The starting design, a nanobody, sat against the strands and adjoining helices of a RelE/ParE family toxin from an unclassified Rhizobium, touching it through all three CDR loops and part of the framework. Every effect on binding described here was predicted by computation rather than measured, as was every structure.

Target sequence: MKVVLTLKAASDLRAINDYISLTDPNAALSIVRRLRASMRALGDMPERFSVLPGYEETGLRRRVEGNHLIIYEISLGRVYIVHVVHGASDLEALLRGRGREQPSDGG

Starting nanobody: EVQLQASGGGLVQAGGSLRLSCAASRSIVKNYDMGWYRQAPGKQRELVASIFSDGGTVYPDSVKGRFAISRDNAENTVYLQMNSLKPEDTAVYYCNTVGAGPLGFWGQGTQVTVSS

Computed backbone of the complex, before any changes:
Amino acid sequence: MKVVLTLKAASDLRAINDYISLTDPNAALSIVRRLRASMRALGDMPERFSVLPGYEETGLRRRVEGNHLIIYEISLGRVYIVHVVHGASDLEALLRGRGREQPSDGG
Amino acid sequence: EVQLQASGGGLVQAGGSLRLSCAASRSIVKNYDMGWYRQAPGKQRELVASIFSDGGTVYPDSVKGRFAISRDNAENTVYLQMNSLKPEDTAVYYCNTVGAGPLGFWGQGTQVTVSS
Repeated sequence: MKVVLTLKAASDLRAINDYISLTDPNAALSIVRRLRASMRALGDMPERFSVLPGYEETGLRRRVEGNHLIIYEISLGRVYIVHVVHGASDLEALLRGRGREQPSDGG
Repeated sequence: EVQLQASGGGLVQAGGSLRLSCAASRSIVKNYDMGWYRQAPGKQRELVASIFSDGGTVYPDSVKGRFAISRDNAENTVYLQMNSLKPEDTAVYYCNTVGAGPLGFWGQGTQVTVSS
């Protein structure tokens, strides 16, 4: 299945690289390489990772890579890499804020 | 930061037509899979038309044959032609890249109201 890196996920990878490079450029390169490899590997059996608990209606799934979470969805016969976040707490904050903001005032 | 602005909504009678426009603040329409979404009150946002970066299009059965997505790379604009409109097409319509999801940046959208 084709794996597509979204505009937001590409920006996330750049931010991760820039942040880690401040202290250890070689670690930044290694971490980004592993993240990209984990993303490409989602083209094979992308359903093997579970839908996010408590957010099943979104269809979002996660794959853990080191200290990061790769957030993706399967749509239109493709895997879309939606976001890359650091740790579960960052993800939950984004989902609560974005979920309330996007659906409507009543959401 | 990319801004995607949908416009062209309005009130229309069942059986009528509308054309929606989506302008991006930078040159992304050429390089990304683009989509039109809609959200009715109390429902989840749903994809109703998509156009891949290679030009292929996909529609759900609920709108197939009635809606047509197109792209103008020179104007960095995506269009949605909506024909044979039904009351159930009433929603706020949004444009975005495919895969934006609930974590993406969604604009205000454009209201489409179809009266019977």

Residues are numbered sequentially along each chain, not by an antibody scheme. In CDR1, the binder's Asp33 formed a salt bridge with the target's Arg78 and a hydrogen bond to its Tyr80. The binder's Leu47, Phe52, Val58 and Val98 gathered around target Leu76, while its Val2 and Tyr32 rested on target Leu7. In CDR3, Pro102 and Leu103 covered a largely nonpolar patch that included the target's Leu60, His83, Leu94 and Leu95. Each candidate carried one replacement in the binder and was compared with the parent, the best design up to that point.

L103K, in CDR3, was predicted to weaken binding. The leucine had packed against the target's Leu60, His83, Leu94 and Leu95, and the lysine kept only Leu94. The binder shifted, bringing its Ile28 onto target Leu7, but this apparently did not make up for putting a charge on a greasy surface.

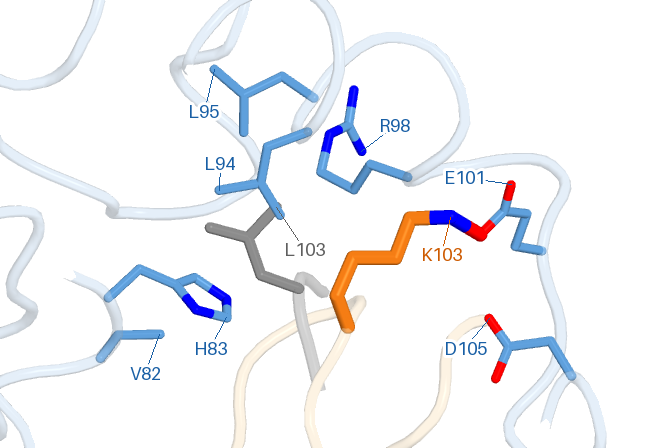
L103K near target His83, Leu94 and Leu95, with the old side chain in gray, the new one in orange and target residues in blue. Throughout, dashed lines are the polar contacts of just the one model drawn; the description keeps to bonds found in a majority of the models.

With S50M, in CDR2, predicted binding was far weaker. The serine had only grazed target Leu76, and the methionine candidate could not be placed reliably on the target. A light contact need not mean spare room, and the longer side chain may have crowded its neighbours.

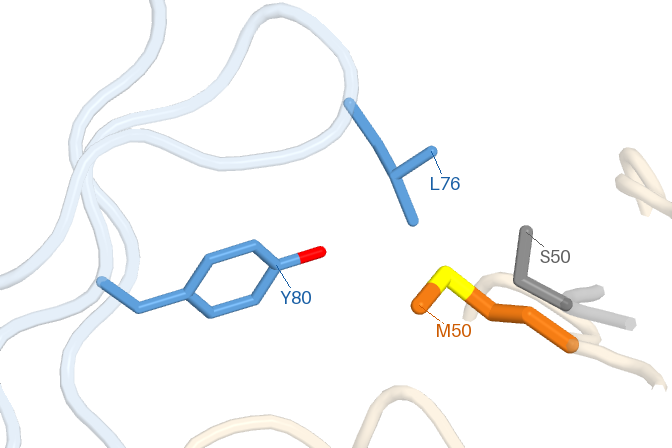
S50M beside target Leu76 and Tyr80.

L103P ranked far worse, and no dependable complex emerged. Proline cannot reach as far as leucine across the patch around target Leu94, and it also restricts the backbone and removes its amide hydrogen. Any of these could have unsettled CDR3.

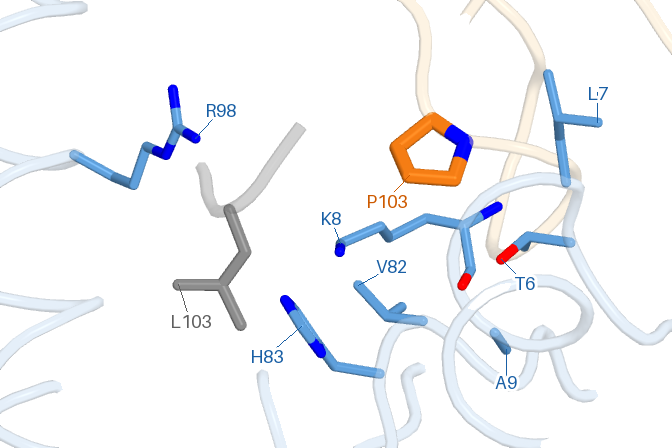
L103P laid onto the parent's pose, near target Val82, His83 and Arg98.

G104D, one step along the loop, came out far behind in the prediction. The glycine had lain lightly against target Gln102, whereas with aspartate the binding mode became uncertain. A carboxylate may have been too large for this spot, or too costly to shield from water.

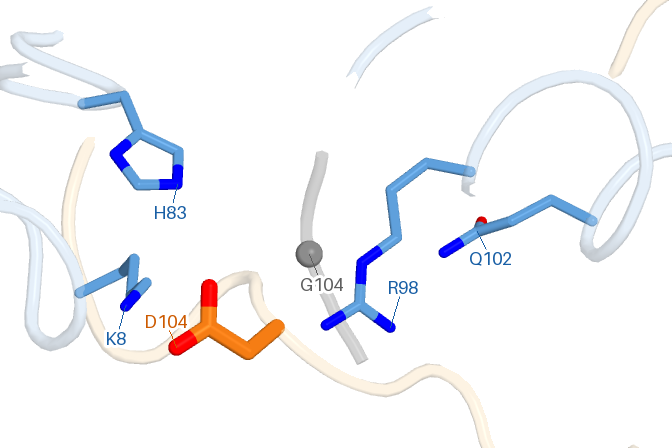
G104D laid onto the parent's pose, with target Lys8, His83, Arg98 and Gln102.

The G99Q candidate was predicted to bind much worse. This CDR3 glycine had skimmed the target's Thr6, Glu73, Tyr80 and Val82, which suggests that the backbone passed close to the surface. Glutamine, which left the binder without a trustworthy placement, probably had nowhere to fit.

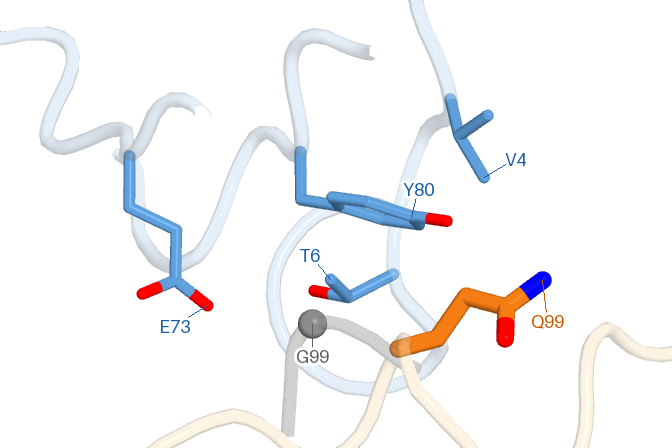
G99Q among target Val4, Thr6, Glu73 and Tyr80.

S50R ranked worse than the parent. Where serine had hardly met target Leu76, arginine packed on Leu76 and Tyr80 and hydrogen-bonded to Ser75 and Tyr80. However, the binder moved, and its Val98 lost contact with target Leu76. The new interactions seem to have come at the expense of the existing fit.

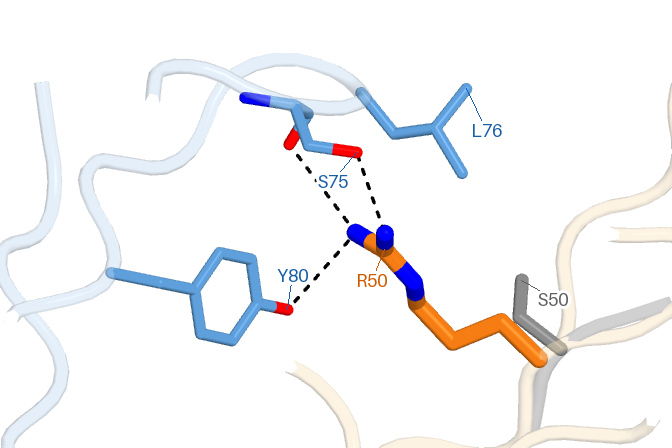
S50R with target Ser75, Leu76 and Tyr80.

Predicted binding was also weaker with V98P. The CDR3 valine had pressed against the target's Leu76 and Tyr80, and the proline version found no convincing orientation. The two residues are similar in size, so the cause may have been the constraint that proline puts on the backbone.

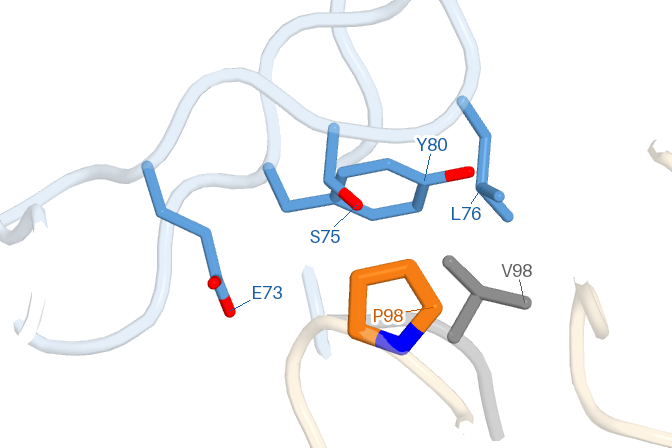
V98P near target Glu73, Ser75, Leu76 and Tyr80.

G99L was predicted to weaken binding greatly, and the glycine's close approach to target Thr6 and Tyr80 gave way to an uncertain complex. Polar glutamine and nonpolar leucine had now fared alike here, pointing to limited space or a need for glycine's flexibility.

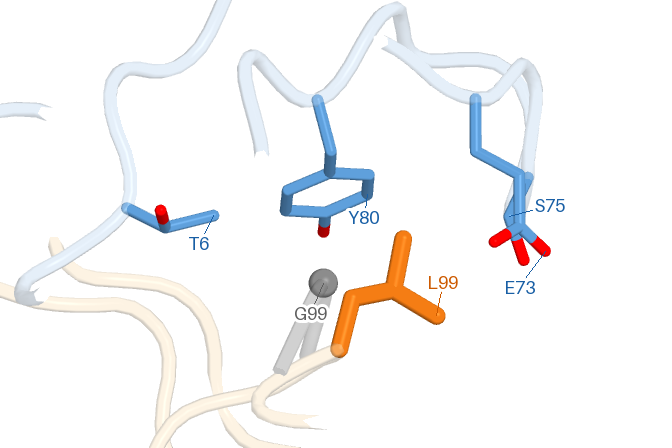
G99L among target Thr6, Glu73, Ser75 and Tyr80.

F52E, in CDR2, came out behind in the prediction. The phenyl ring had lain against target Leu76 and Arg78. Glutamate could in principle pair with that arginine, but no credible arrangement resulted, and the loss of the broad nonpolar face was the likely cost.

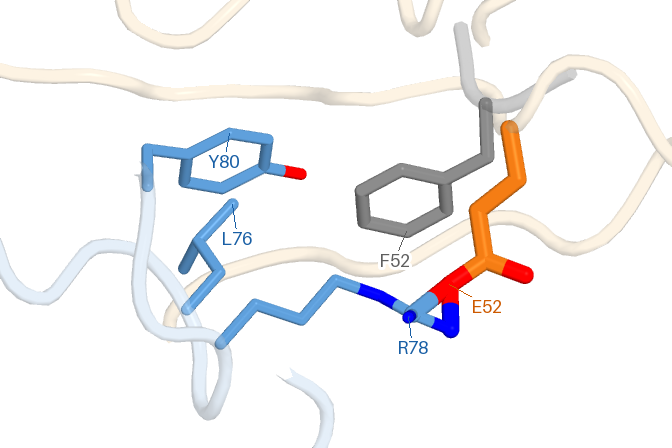
F52E beside target Leu76, Arg78 and Tyr80.

D54E, in the same loop, was predicted to strengthen binding, and this candidate became the parent. The aspartate had scarcely reached target Arg78, whereas the glutamate formed salt bridges with both Arg78 and Lys2. One extra methylene apparently carried the same charge within range of both partners. The binder also shifted, and its Pro102 gained packing against target Leu95.

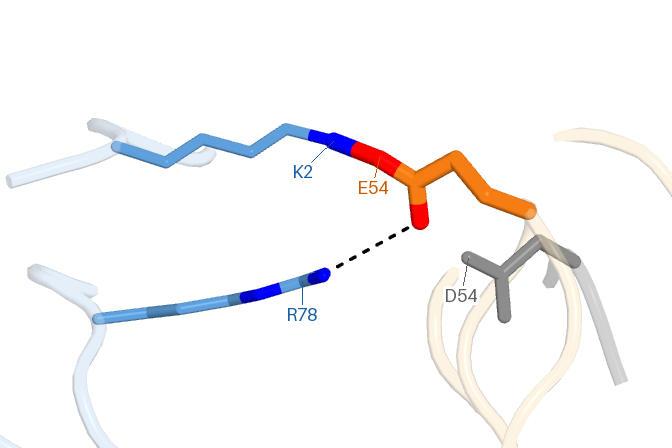
D54E with target Lys2 and Arg78.

G104S ranked better still and was carried forward with Glu54. In the parent, the glycine brushed the target's Lys8 and His83; the serine kept these light contacts and added another with Gly106. So little change does not explain the gain, although a small side chain might have steadied the loop without the bulk or charge of aspartate.

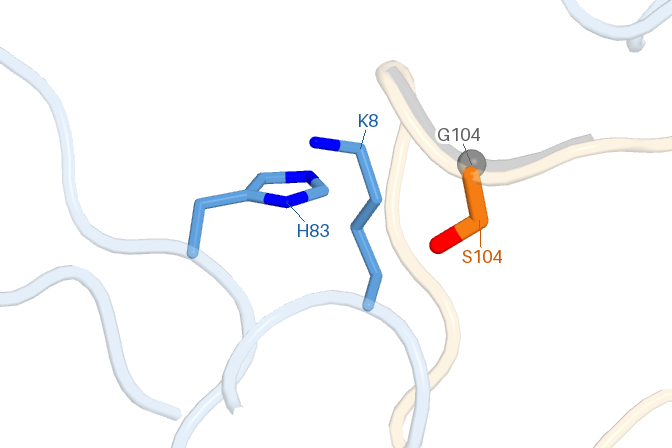
G104S near target Lys8 and His83.

With F52I, predicted binding was much weaker. The ring's packing on target Leu76 and Arg78 was exchanged for a complex too uncertain to interpret. Hydrophobicity alone was evidently not enough, perhaps because isoleucine branches close to the backbone and offers no flat face.

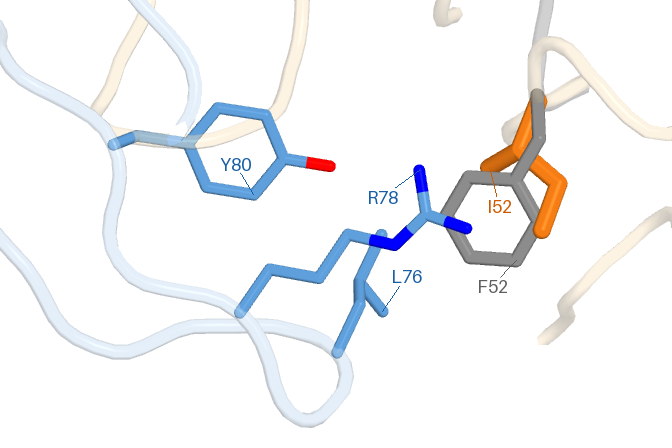
F52I laid onto the parent's pose, with target Leu76, Arg78 and Tyr80.

F52L was predicted to bind worse. Leucine still packed on target Arg78 but let go of Leu76, and a new contact between the binder's Pro102 and the target's Arg98 did not compensate. Of the residues tried here, only phenylalanine was seen to span both partners.

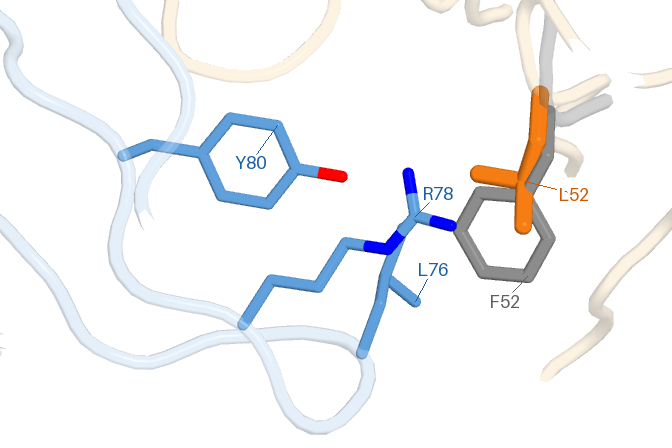
F52L beside target Leu76, Arg78 and Tyr80.

P102L came out behind in the prediction. The CDR3 proline had packed on the target's Leu60 and Leu95, while the larger leucine merely grazed Thr58, Leu95 and Arg98. Next door, the binder's Leu103 lost a backbone hydrogen bond that it made to target His83 in the parent. The proline ring therefore probably shaped the loop as well as covering the surface.

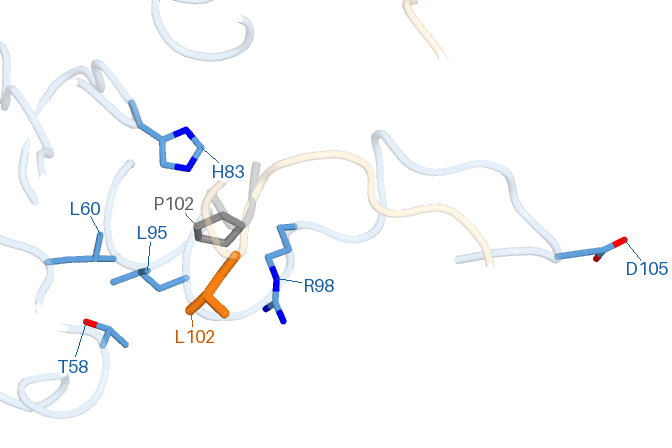
P102L near target Thr58, Leu60, Leu95 and Arg98.

L103I ranked worse as well. Isoleucine kept the leucine's packing on target His83 and Leu94 and added Leu95 and Arg98, but the backbone hydrogen bond to His83 was gone. Moving the branch nearer the main chain may have disturbed that bond, at a cost that the wider packing did not repay.

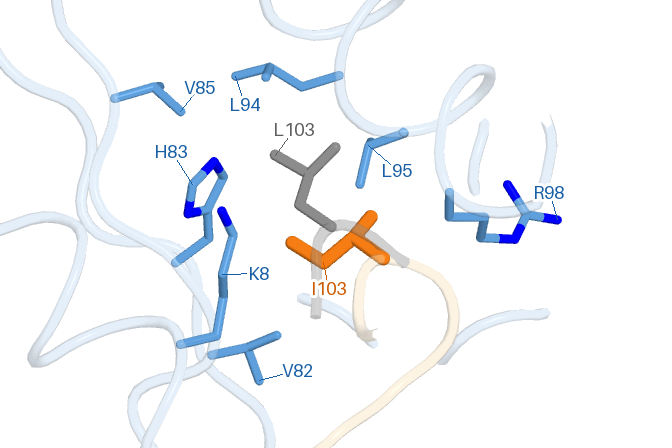
L103I among target His83, Leu94, Leu95 and Arg98.

S104Q was predicted to weaken binding. Glutamine held no lasting contact with the target, giving up the serine's light touches on Lys8, His83 and Gly106. The binder moved, and its Ala100 gained a backbone hydrogen bond to target Glu73, but its Val58 left target Leu76 and its Leu103 lost the bond to target His83. Together with the aspartate result, this suggested that the position suited only small residues.

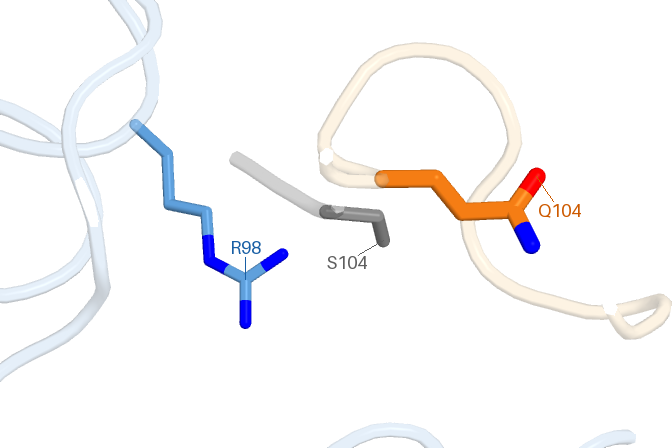
S104Q near target Arg98, with the parent laid onto the new pose.

T97Y, at the base of CDR3, came out ahead in the prediction and joined Glu54 and Ser104 in the parent. Threonine had packed only on target Leu7. Tyrosine covered both Thr6 and Leu7 and hydrogen-bonded to the backbone of Lys8. A broad ring tipped with a hydroxyl plausibly suited a site where nonpolar surface lay beside an available backbone group.

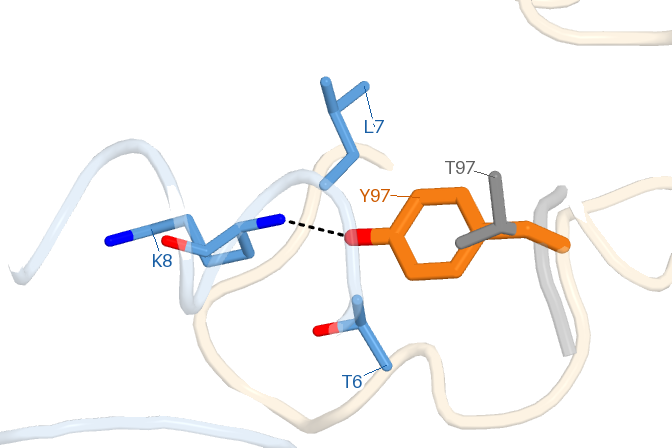
T97Y with target Thr6, Leu7 and Lys8.

The S50F candidate was predicted to bind far worse. The serine had sat just within reach of target Leu76, and a ring in its place left the binder's position unresolved. Methionine, arginine and phenylalanine had all fallen behind serine, so bulk was the likeliest common problem.

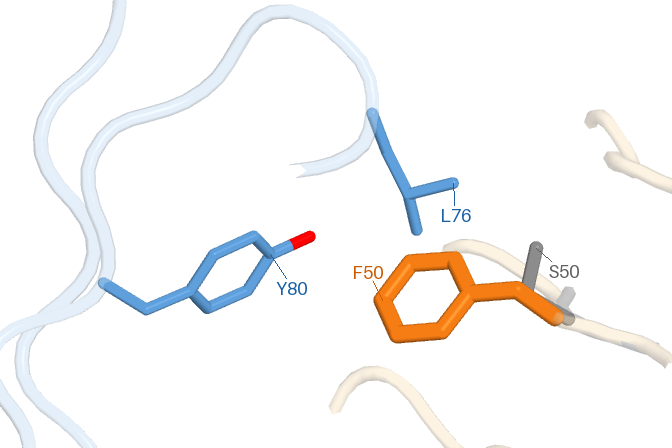
S50F laid onto the parent's pose, beside target Leu76 and Tyr80.

The best design overall was D54E+T97Y+G104S, which ranked far better than the starting nanobody and had a confidently predicted interface.

Final nanobody: EVQLQASGGGLVQAGGSLRLSCAASRSIVKNYDMGWYRQAPGKQRELVASIFSEGGTVYPDSVKGRFAISRDNAENTVYLQMNSLKPEDTAVYYCNYVGAGPLSFWGQGTQVTVSS

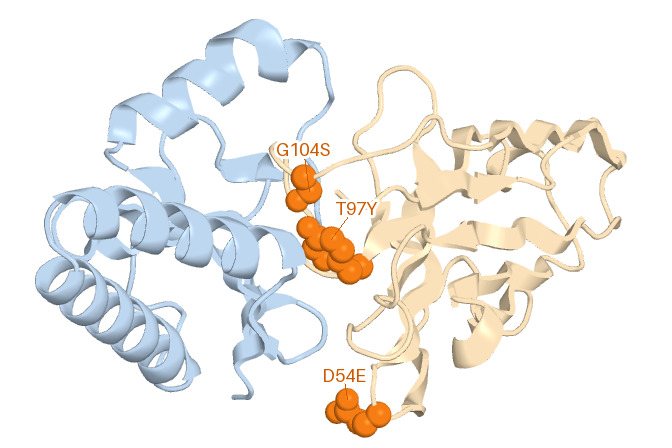
The whole final complex, with the target in pale blue, the binder in pale orange and the side chains that differ from the start as orange spheres.

Around the target's Leu76, Arg78 and Tyr80, the predictions favored nonpolar packing bordered by acidic groups. The binder's Phe52 and Val98 supplied the packing, alongside Leu47 and Val58, which were never varied. Asp33, also untested, paired with target Arg78, and binder position 54 did better with an acid long enough to reach both Arg78 and Lys2. On the target's stretch from Thr6 to Lys8, the preference was for tyrosine at binder position 97, able to pack and hydrogen-bond at once. On the patch formed by target Leu60, His83, Leu94 and Leu95, it was for the binder's Pro102 and Leu103, with the backbone bond to His83 intact.

The predictions equally favored keeping certain binder positions small, with serine at 50 and 104 and glycine at 99. They argued against bulk at those sites, proline at 98 or 103, a charge in place of Phe52 or Leu103, and even hydrophobic substitutes of a different shape for those two. Added contacts were favored where they extended the existing fit, and disfavored where they cost established packing or a backbone hydrogen bond.